Designing a nanobody against UPF0225 protein CWE24_11280

Target sequence: MNKPVSKKCPCGGGKYAKCCEPFHTGTKLPRTPEELMRSRYSAYARGLTEYVRSSWHPSTLPEGLTLEDNPEWLQLQIIATGSHGNRGYVHFKAYFQVDDDIGVMEEQSHFVREQGRWYYLEGEVVDA

Starting nanobody: EVQLVESGGGLVQAGGSLRLSCVASGIKNSRTAIAWYRQPPGNERDWVATIVPFFASYADSVKGRFTVSRDNAKNTLYLQMNSLEPEDTATYYCWDYSRKIWGQGTLVTVSS

A model of the two together, with the target as the first chain:
Amino acid sequence: MNKPVSKKCPCGGGKYAKCCEPFHTGTKLPRTPEELMRSRYSAYARGLTEYVRSSWHPSTLPEGLTLEDNPEWLQLQIIATGSHGNRGYVHFKAYFQVDDDIGVMEEQSHFVREQGRWYYLEGEVVDA
Amino acid sequence: EVQLVESGGGLVQAGGSLRLSCVASGIKNSRTAIAWYRQPPGNERDWVATIVPFFASYADSVKGRFTVSRDNAKNTLYLQMNSLEPEDTATYYCWDYSRKIWGQGTLVTVSS
């Protein structure tokens, strides 16, 4: 049974078809760390395991990664971004459902660009 | 300098439980992917579970029996092992994917 695809992009950038879907289908490649980060958040939210894996730098990609225990993501808030040459970062908060409460994860993610493609490398938790 | 130190191994009867710890030093507020691997006597090191910032993934052989968790305040990764079987006998190691380091290992022996 095919389910209807949600019209809103999980990352908050408007309609999915015009926001992150082109990245997920491979029609476009993210051109900035922010575009990649948003596309990865949306991929987590939609359970797109292969996109999460393929956008992860091979040197840090965990063995056996699946999205089986992935939480329900509610909202993404971009706090800051930056890039210099082939390196970049995104500082964000991601909100997720925890039973009847809302959890928040704050991270500064680091990205590298190799052969014209941006990859997620690693992150740091920023506690409140 | 990042170091990983495993503990909590020991001798346990089949059906029992153990909780392993992996304490990371030199890592603060990290959400780096960290994994548990195990090496049965005379065998290769096998992947057991990985924790990433949002959730964990498990090898099929341990699903439903093992649980990984992380306490960021203590820089500690845990592996709760329930319903242990003799096949779980191995030295258990932590692996940090960003820094490419192993811990020293902790031996788990499950007797029948």

The site centres on a long target loop, roughly Trp56 to Trp73, and neighbouring strands carrying Phe96, Met105 and the stretch from Tyr120 to Val125. It mixes hydrophobic side chains, exposed backbone and several acidic residues. The nanobody meets it with all three CDR loops and some framework. Residues are numbered sequentially along each chain, without an antibody numbering scheme. Every structure and outcome here comes from computer prediction, and none has been measured.

1. For binding to the target, is the variant with p.Arg31Glu and p.Phe55Leu an upgrade or a downgrade? A large predicted downgrade. In the starting design, Arg31 in CDR1 rests on the target's Val125, while Phe55 in CDR2 nestles among the target's Tyr44, Leu65, Leu67, Asp69, Asn70 and Pro71. The variant has no reliable modelled placement. Leucine may fill the ring's space poorly, and glutamate may be repelled by nearby acids, but their effects cannot be separated.

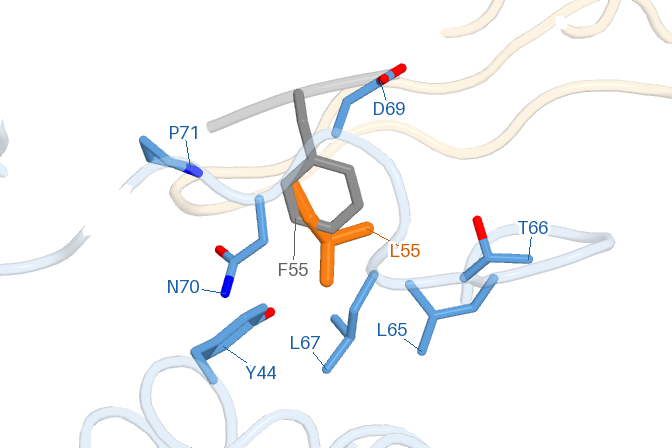
The p.Phe55Leu edit near the target's Tyr44, Leu67 and Pro71, with the old side chain gray, the new one orange and target residues blue. These views use one predicted model apiece and draw its polar contacts as dashes; only those that persist from model to model count as bonds in the text.

2. Is the p.Pro53Gly variant worse at binding than the running best? Yes, it is predicted to be much worse. Pro53 in CDR2 lies against the target's Met105, and with glycine the complex becomes uncertain. Swapping the most constrained residue for the most flexible plausibly loosens the loop, besides removing a hydrophobic contact.

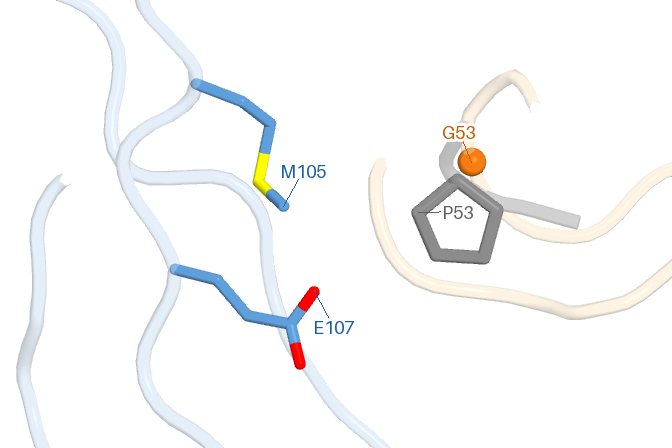
The p.Pro53Gly edit, overlaid on the earlier pose, beside the target's Met105 and Glu107.

3. Could you tell me whether p.Ser30Leu with p.Ala56Pro is likely to hurt the interaction? Yes, it likely hurts a great deal. The binder's Ser30 only grazes the target's Gly123 and Val125, and its Ala56 only grazes Asp69. No dependable arrangement emerges for the variant, and such light contacts do not explain why. Proline might distort CDR2, though leucine could also be responsible.

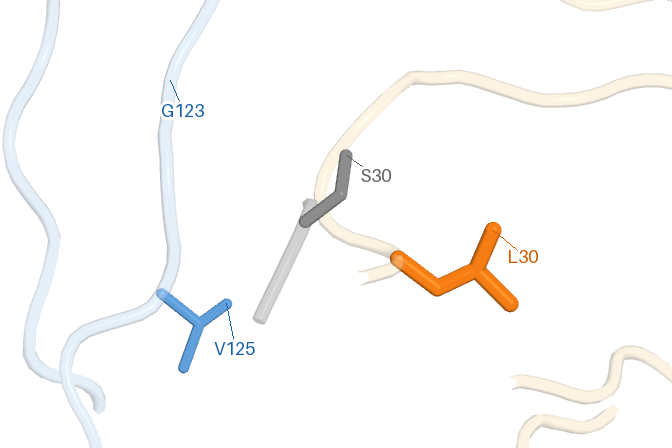
The p.Ser30Leu edit, overlaid on the earlier pose, beside the target's Gly123 and Val125.

4. Does combining p.Ala56Pro with p.Tyr97Gln make an upgrade or a downgrade? A steep downgrade in predicted binding. Tyr97 in CDR3 lies against the target's Pro62 and hydrogen-bonds to the backbone of Glu63. Glutamine can form hydrogen bonds but has no ring to lay against proline. The variant cannot be placed with confidence, and because Pro56 is present again, the loss cannot be pinned on glutamine.

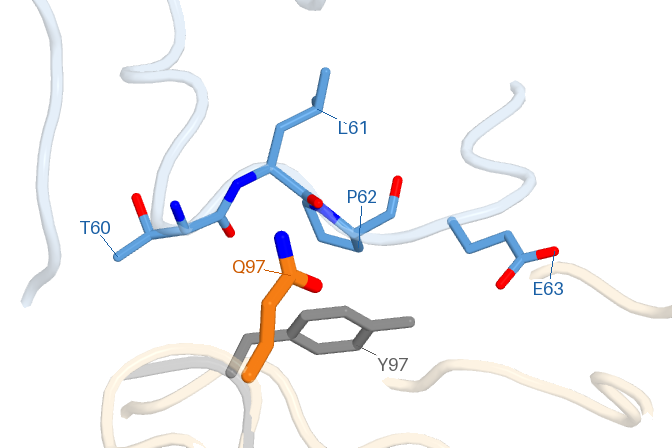
The p.Tyr97Gln edit, overlaid on the earlier pose, beside the target's Pro62 and Glu63.

5. Is the p.Ala33Thr variant worse at binding than the running best? No, it is predicted to be better. Ala33 in CDR1 touches the target's Pro62, and threonine keeps that contact while also reaching Trp56. Nearby, the binder's Asn29 gains contact with the target's Glu124, Thr32 meets Glu107, and Ser30 forms a backbone-to-backbone hydrogen bond with Val125. The slightly larger, branched side chain may fill a gap and settle CDR1 against the strands. This variant becomes the running best.

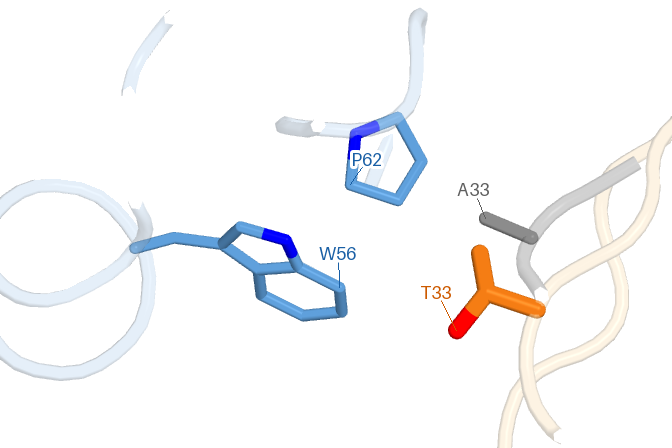
The p.Ala33Thr edit beside the target's Trp56 and Pro62.

6. Is p.Ser98Gly likely to hurt the interaction? No, it probably stays about the same. Ser98 in CDR3 touches and hydrogen-bonds to the target's Glu122, whereas glycine only brushes Glu122 and Thr60. The binder's Tyr97 picks up the target's Leu61, while Thr50 loses its bond to the Glu63 backbone and Phe54 loses contact with Phe96. The serine's hydrogen bond appears dispensable, but with no gain the edit is not kept.

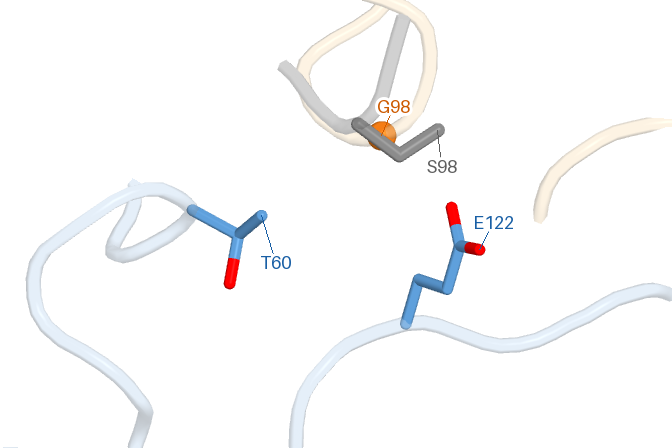
The p.Ser98Gly edit beside the target's Thr60 and Glu122.

7. Is the pairing of p.Phe55Tyr and p.Ser98Gly an upgrade or a downgrade for binding? A predicted downgrade. Gly98 again gives up the bond to the target's Glu122. Tyr55 keeps the target's Tyr44 and Leu67 and adds contact with Thr66, including a hydrogen bond to its backbone, but loses Asp69, Asn70 and Pro71. Since glycine alone made little difference, suspicion falls on tyrosine.

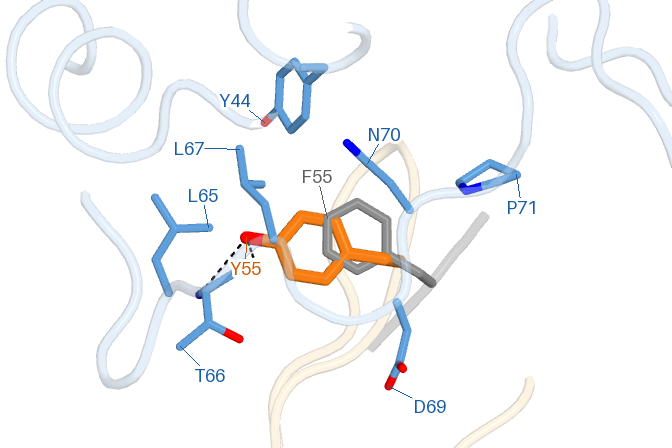
The p.Phe55Tyr edit, in the double variant, among the target's Tyr44, Thr66, Leu67 and Pro71.

8. Does p.Phe55Tyr alone bind worse than the running best? Yes, the prediction is worse. Tyrosine again bonds to the backbone of the target's Thr66, and this time retains Asp69 and Asn70, but it still loses Pro71. Accommodating the hydroxyl may pull the ring out of its preferred seat. An added hydrogen bond does not necessarily repay disturbed packing.

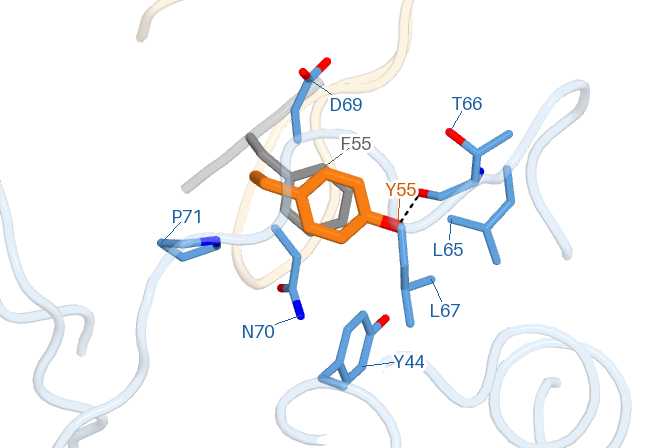
The p.Phe55Tyr edit alone, among the target's Tyr44, Thr66, Asp69 and Pro71.

9. Would you expect p.Tyr97Asp to hurt the interaction? Yes, it likely hurts severely. In the running best, Tyr97 covers the target's Thr60 and Pro62 and bonds to the Glu63 backbone. With aspartate, no convincing complex is predicted. The short side chain presumably replaces neither role, and it brings negative charge toward an already acidic surface.

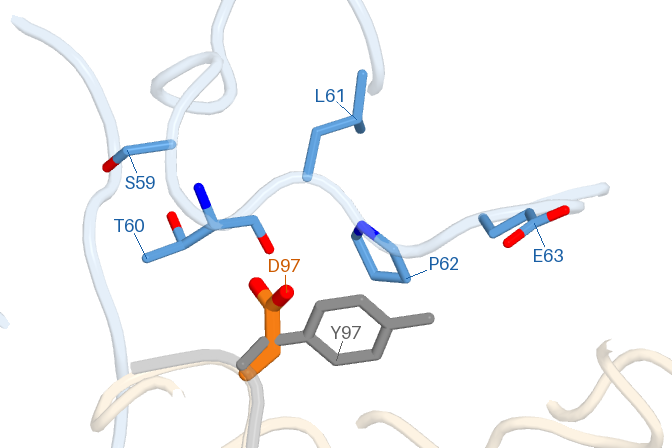
The p.Tyr97Asp edit, overlaid on the earlier pose, beside the target's Thr60, Pro62 and Glu63.

10. For binding, is p.Tyr97Gly an upgrade or a downgrade? A predicted downgrade, though milder than aspartate. Glycine loses the ring's packing and hydrogen bond, and merely skims the target's Ser59 and Thr60. CDR2 shifts, with Pro53 gaining the target's Glu107 and Phe54 trading Phe96 for Tyr41 and Tyr44, while Asn29 in CDR1 leaves Glu124. Together, the two single edits suggest that removing tyrosine is costly and that an acid in its place costs more.

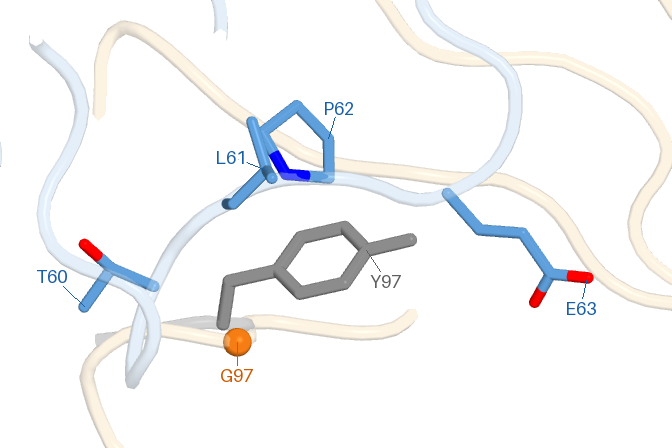
The p.Tyr97Gly edit beside the target's Thr60, Pro62 and Glu63.

11. Is the p.Thr32Pro variant worse at binding than the running best? Yes, far worse by prediction. Thr32 in CDR1 sits against the target's Glu107, Gly123, Glu124 and Val125. It hydrogen-bonds to Tyr120 and, through both backbone and side chain, to the backbone of Gly123. Proline has neither a hydroxyl nor a backbone NH, so it probably breaks this network, and the variant finds no trustworthy placement.

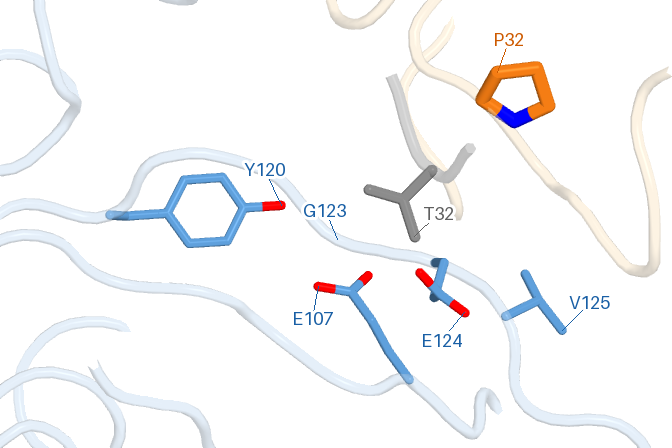
The p.Thr32Pro edit beside the target's Glu107, Tyr120 and Gly123.

12. Can you say whether p.Phe54Trp is likely to hurt the interaction? No, it probably changes little. Phe54 in CDR2 occupies a hydrophobic patch formed by the target's Trp73, Phe96, Val104 and Met105. Tryptophan gives up Val104 and reaches Tyr44 and Pro71, while the binder's Asn29 loses the target's Glu124. The patch seems to accept extra bulk without rewarding it, and the running best stays unchanged.

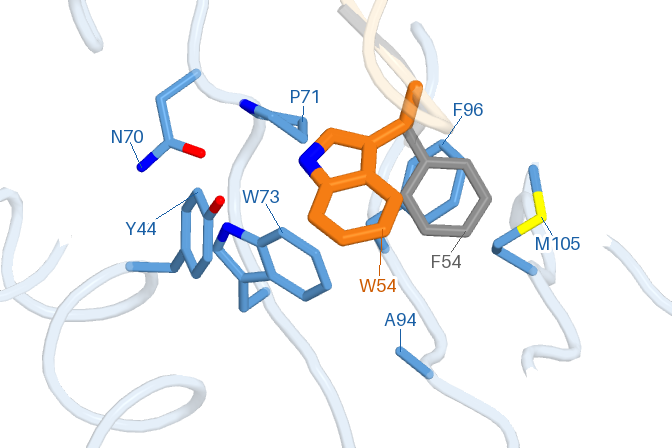
The p.Phe54Trp edit among the target's Tyr44, Pro71, Trp73, Phe96 and Met105.

13. Do p.Ala56Asn and p.Tyr58Ser together make an upgrade or a downgrade? A major predicted downgrade. Both original CDR2 residues have only glancing contact with the target's Asp69, yet the variant's position on the target becomes unreliable. The contacts do not account for this. One or both residues may support the shape of the binder's own loop.

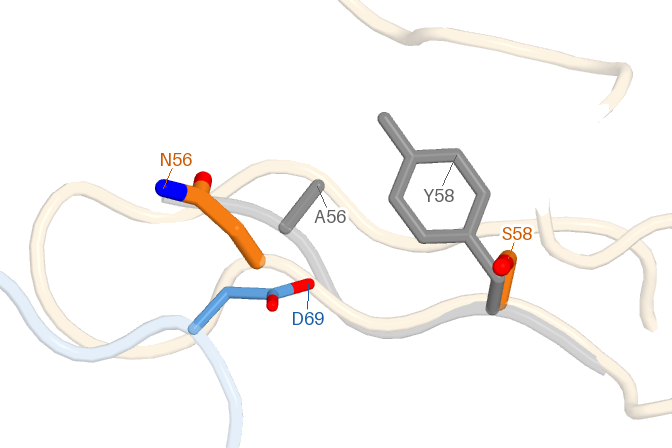
The p.Ala56Asn and p.Tyr58Ser edits, overlaid on the earlier pose, beside the target's Asp69.

14. Is the variant with p.Tyr58Gln and p.Lys100Arg worse at binding than the running best? Yes, it is expected to be much worse. Tyr58 scarcely meets the target's Asp69, while Lys100 in CDR3 hydrogen-bonds to the backbone of the target's Ser59. Arginine preserves the charge but changes the shape, and no credible complex results. Two poor variants now share the loss of Tyr58, which hints at a structural role without isolating it.

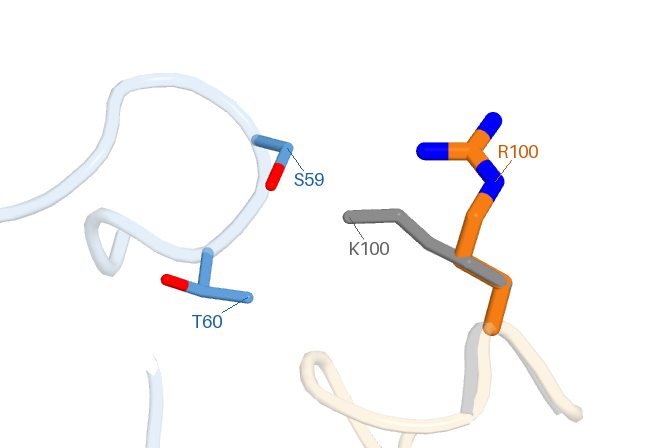
The p.Lys100Arg edit, overlaid on the earlier pose, beside the target's Ser59 and Thr60.

15. Are p.Ser30Tyr and p.Thr32Asn together likely to hurt the interaction? Yes, they likely hurt it badly. Tyr30 keeps the backbone bond to the target's Val125 but loses serine's packing there. Asn32 replaces threonine's network around the target's Tyr120 and Gly123 with a hydrogen bond to Glu107, and the binder's Thr33 slips off the target's Trp56. The lost network is a plausible cause, although the bulky tyrosine may contribute.

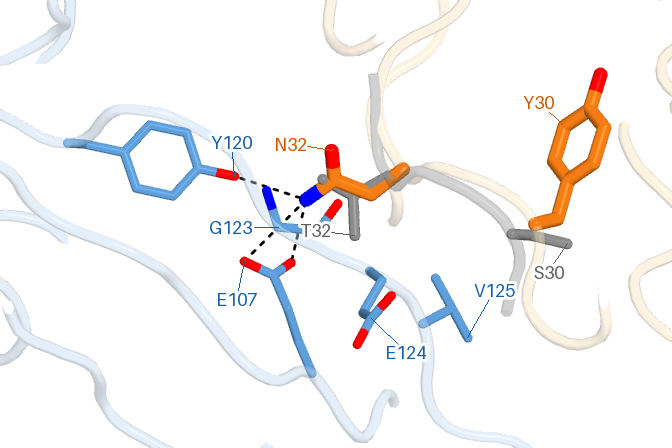
The p.Thr32Asn and p.Ser30Tyr edits beside the target's Glu107, Tyr120, Gly123 and Val125.

16. For binding to the target, is the variant with p.Arg31Ser and p.Phe54Val an upgrade or a downgrade? A large predicted upgrade. In the running best, Arg31 forms salt bridges with the target's Glu122 and Glu124, whereas serine only brushes Gly123 and Val125. Val54 keeps the target's Trp73, Phe96 and Met105, exchanging Val104 for Pro71. The binder also loses Asn29's contact with Glu124 and the hydrogen bonds from Ser98 to Glu122 and from Lys100 to Ser59. These losses do not explain the gain. Smaller side chains may let the loops sit more comfortably, but neither edit can be credited alone. Both are kept.

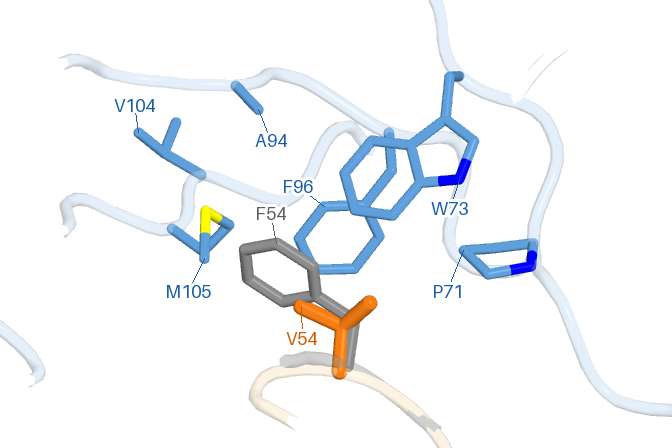
The p.Phe54Val edit among the target's Pro71, Trp73, Phe96 and Met105.

The best design overall carries p.Arg31Ser, p.Ala33Thr and p.Phe54Val. Its interface is modelled with confidence, and its predicted binding is far better than that of the start.

Final nanobody: EVQLVESGGGLVQAGGSLRLSCVASGIKNSSTTIAWYRQPPGNERDWVATIVPVFASYADSVKGRFTVSRDNAKNTLYLQMNSLEPEDTATYYCWDYSRKIWGQGTLVTVSS

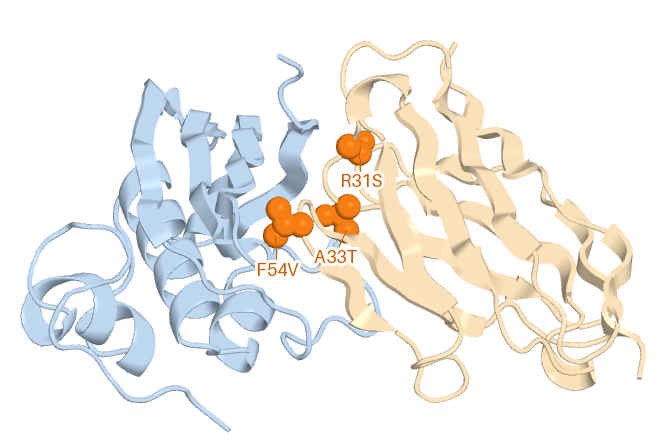
The whole final complex, with the target pale blue, the binder pale orange and side chains that differ from the start as orange spheres.

The predictions favor a binder that grips the target's long loop and the adjoining strand edge together. In CDR2, they favor a rigid Pro53 against the target's Met105, a hydrophobic residue at 54 against Trp73 and Phe96, and phenylalanine at 55 among Tyr44, Leu67 and Pro71. Position 54 tolerates different sizes, with valine in the best design.

Around the target's Pro62 and Glu63, they favor the binder's Thr33 and the ring and hydroxyl of Tyr97. The binder's Tyr37, Trp47 and Thr50 also bond to Glu63, though none was varied. Along the strand edge, the favored CDR1 pairs its backbone with the target's Gly123 and Val125, with Thr32 also bonding to Tyr120. Salt bridges from binder position 31 and the hydrogen bond from Ser98 appear unnecessary.

The predictions argue against glycine at 53, tyrosine at 55, proline at 32, and removing Tyr97, especially for an acid. Bulky residues at 30 and changes at 56 or 58 also call for caution, although these were tried only in pairs.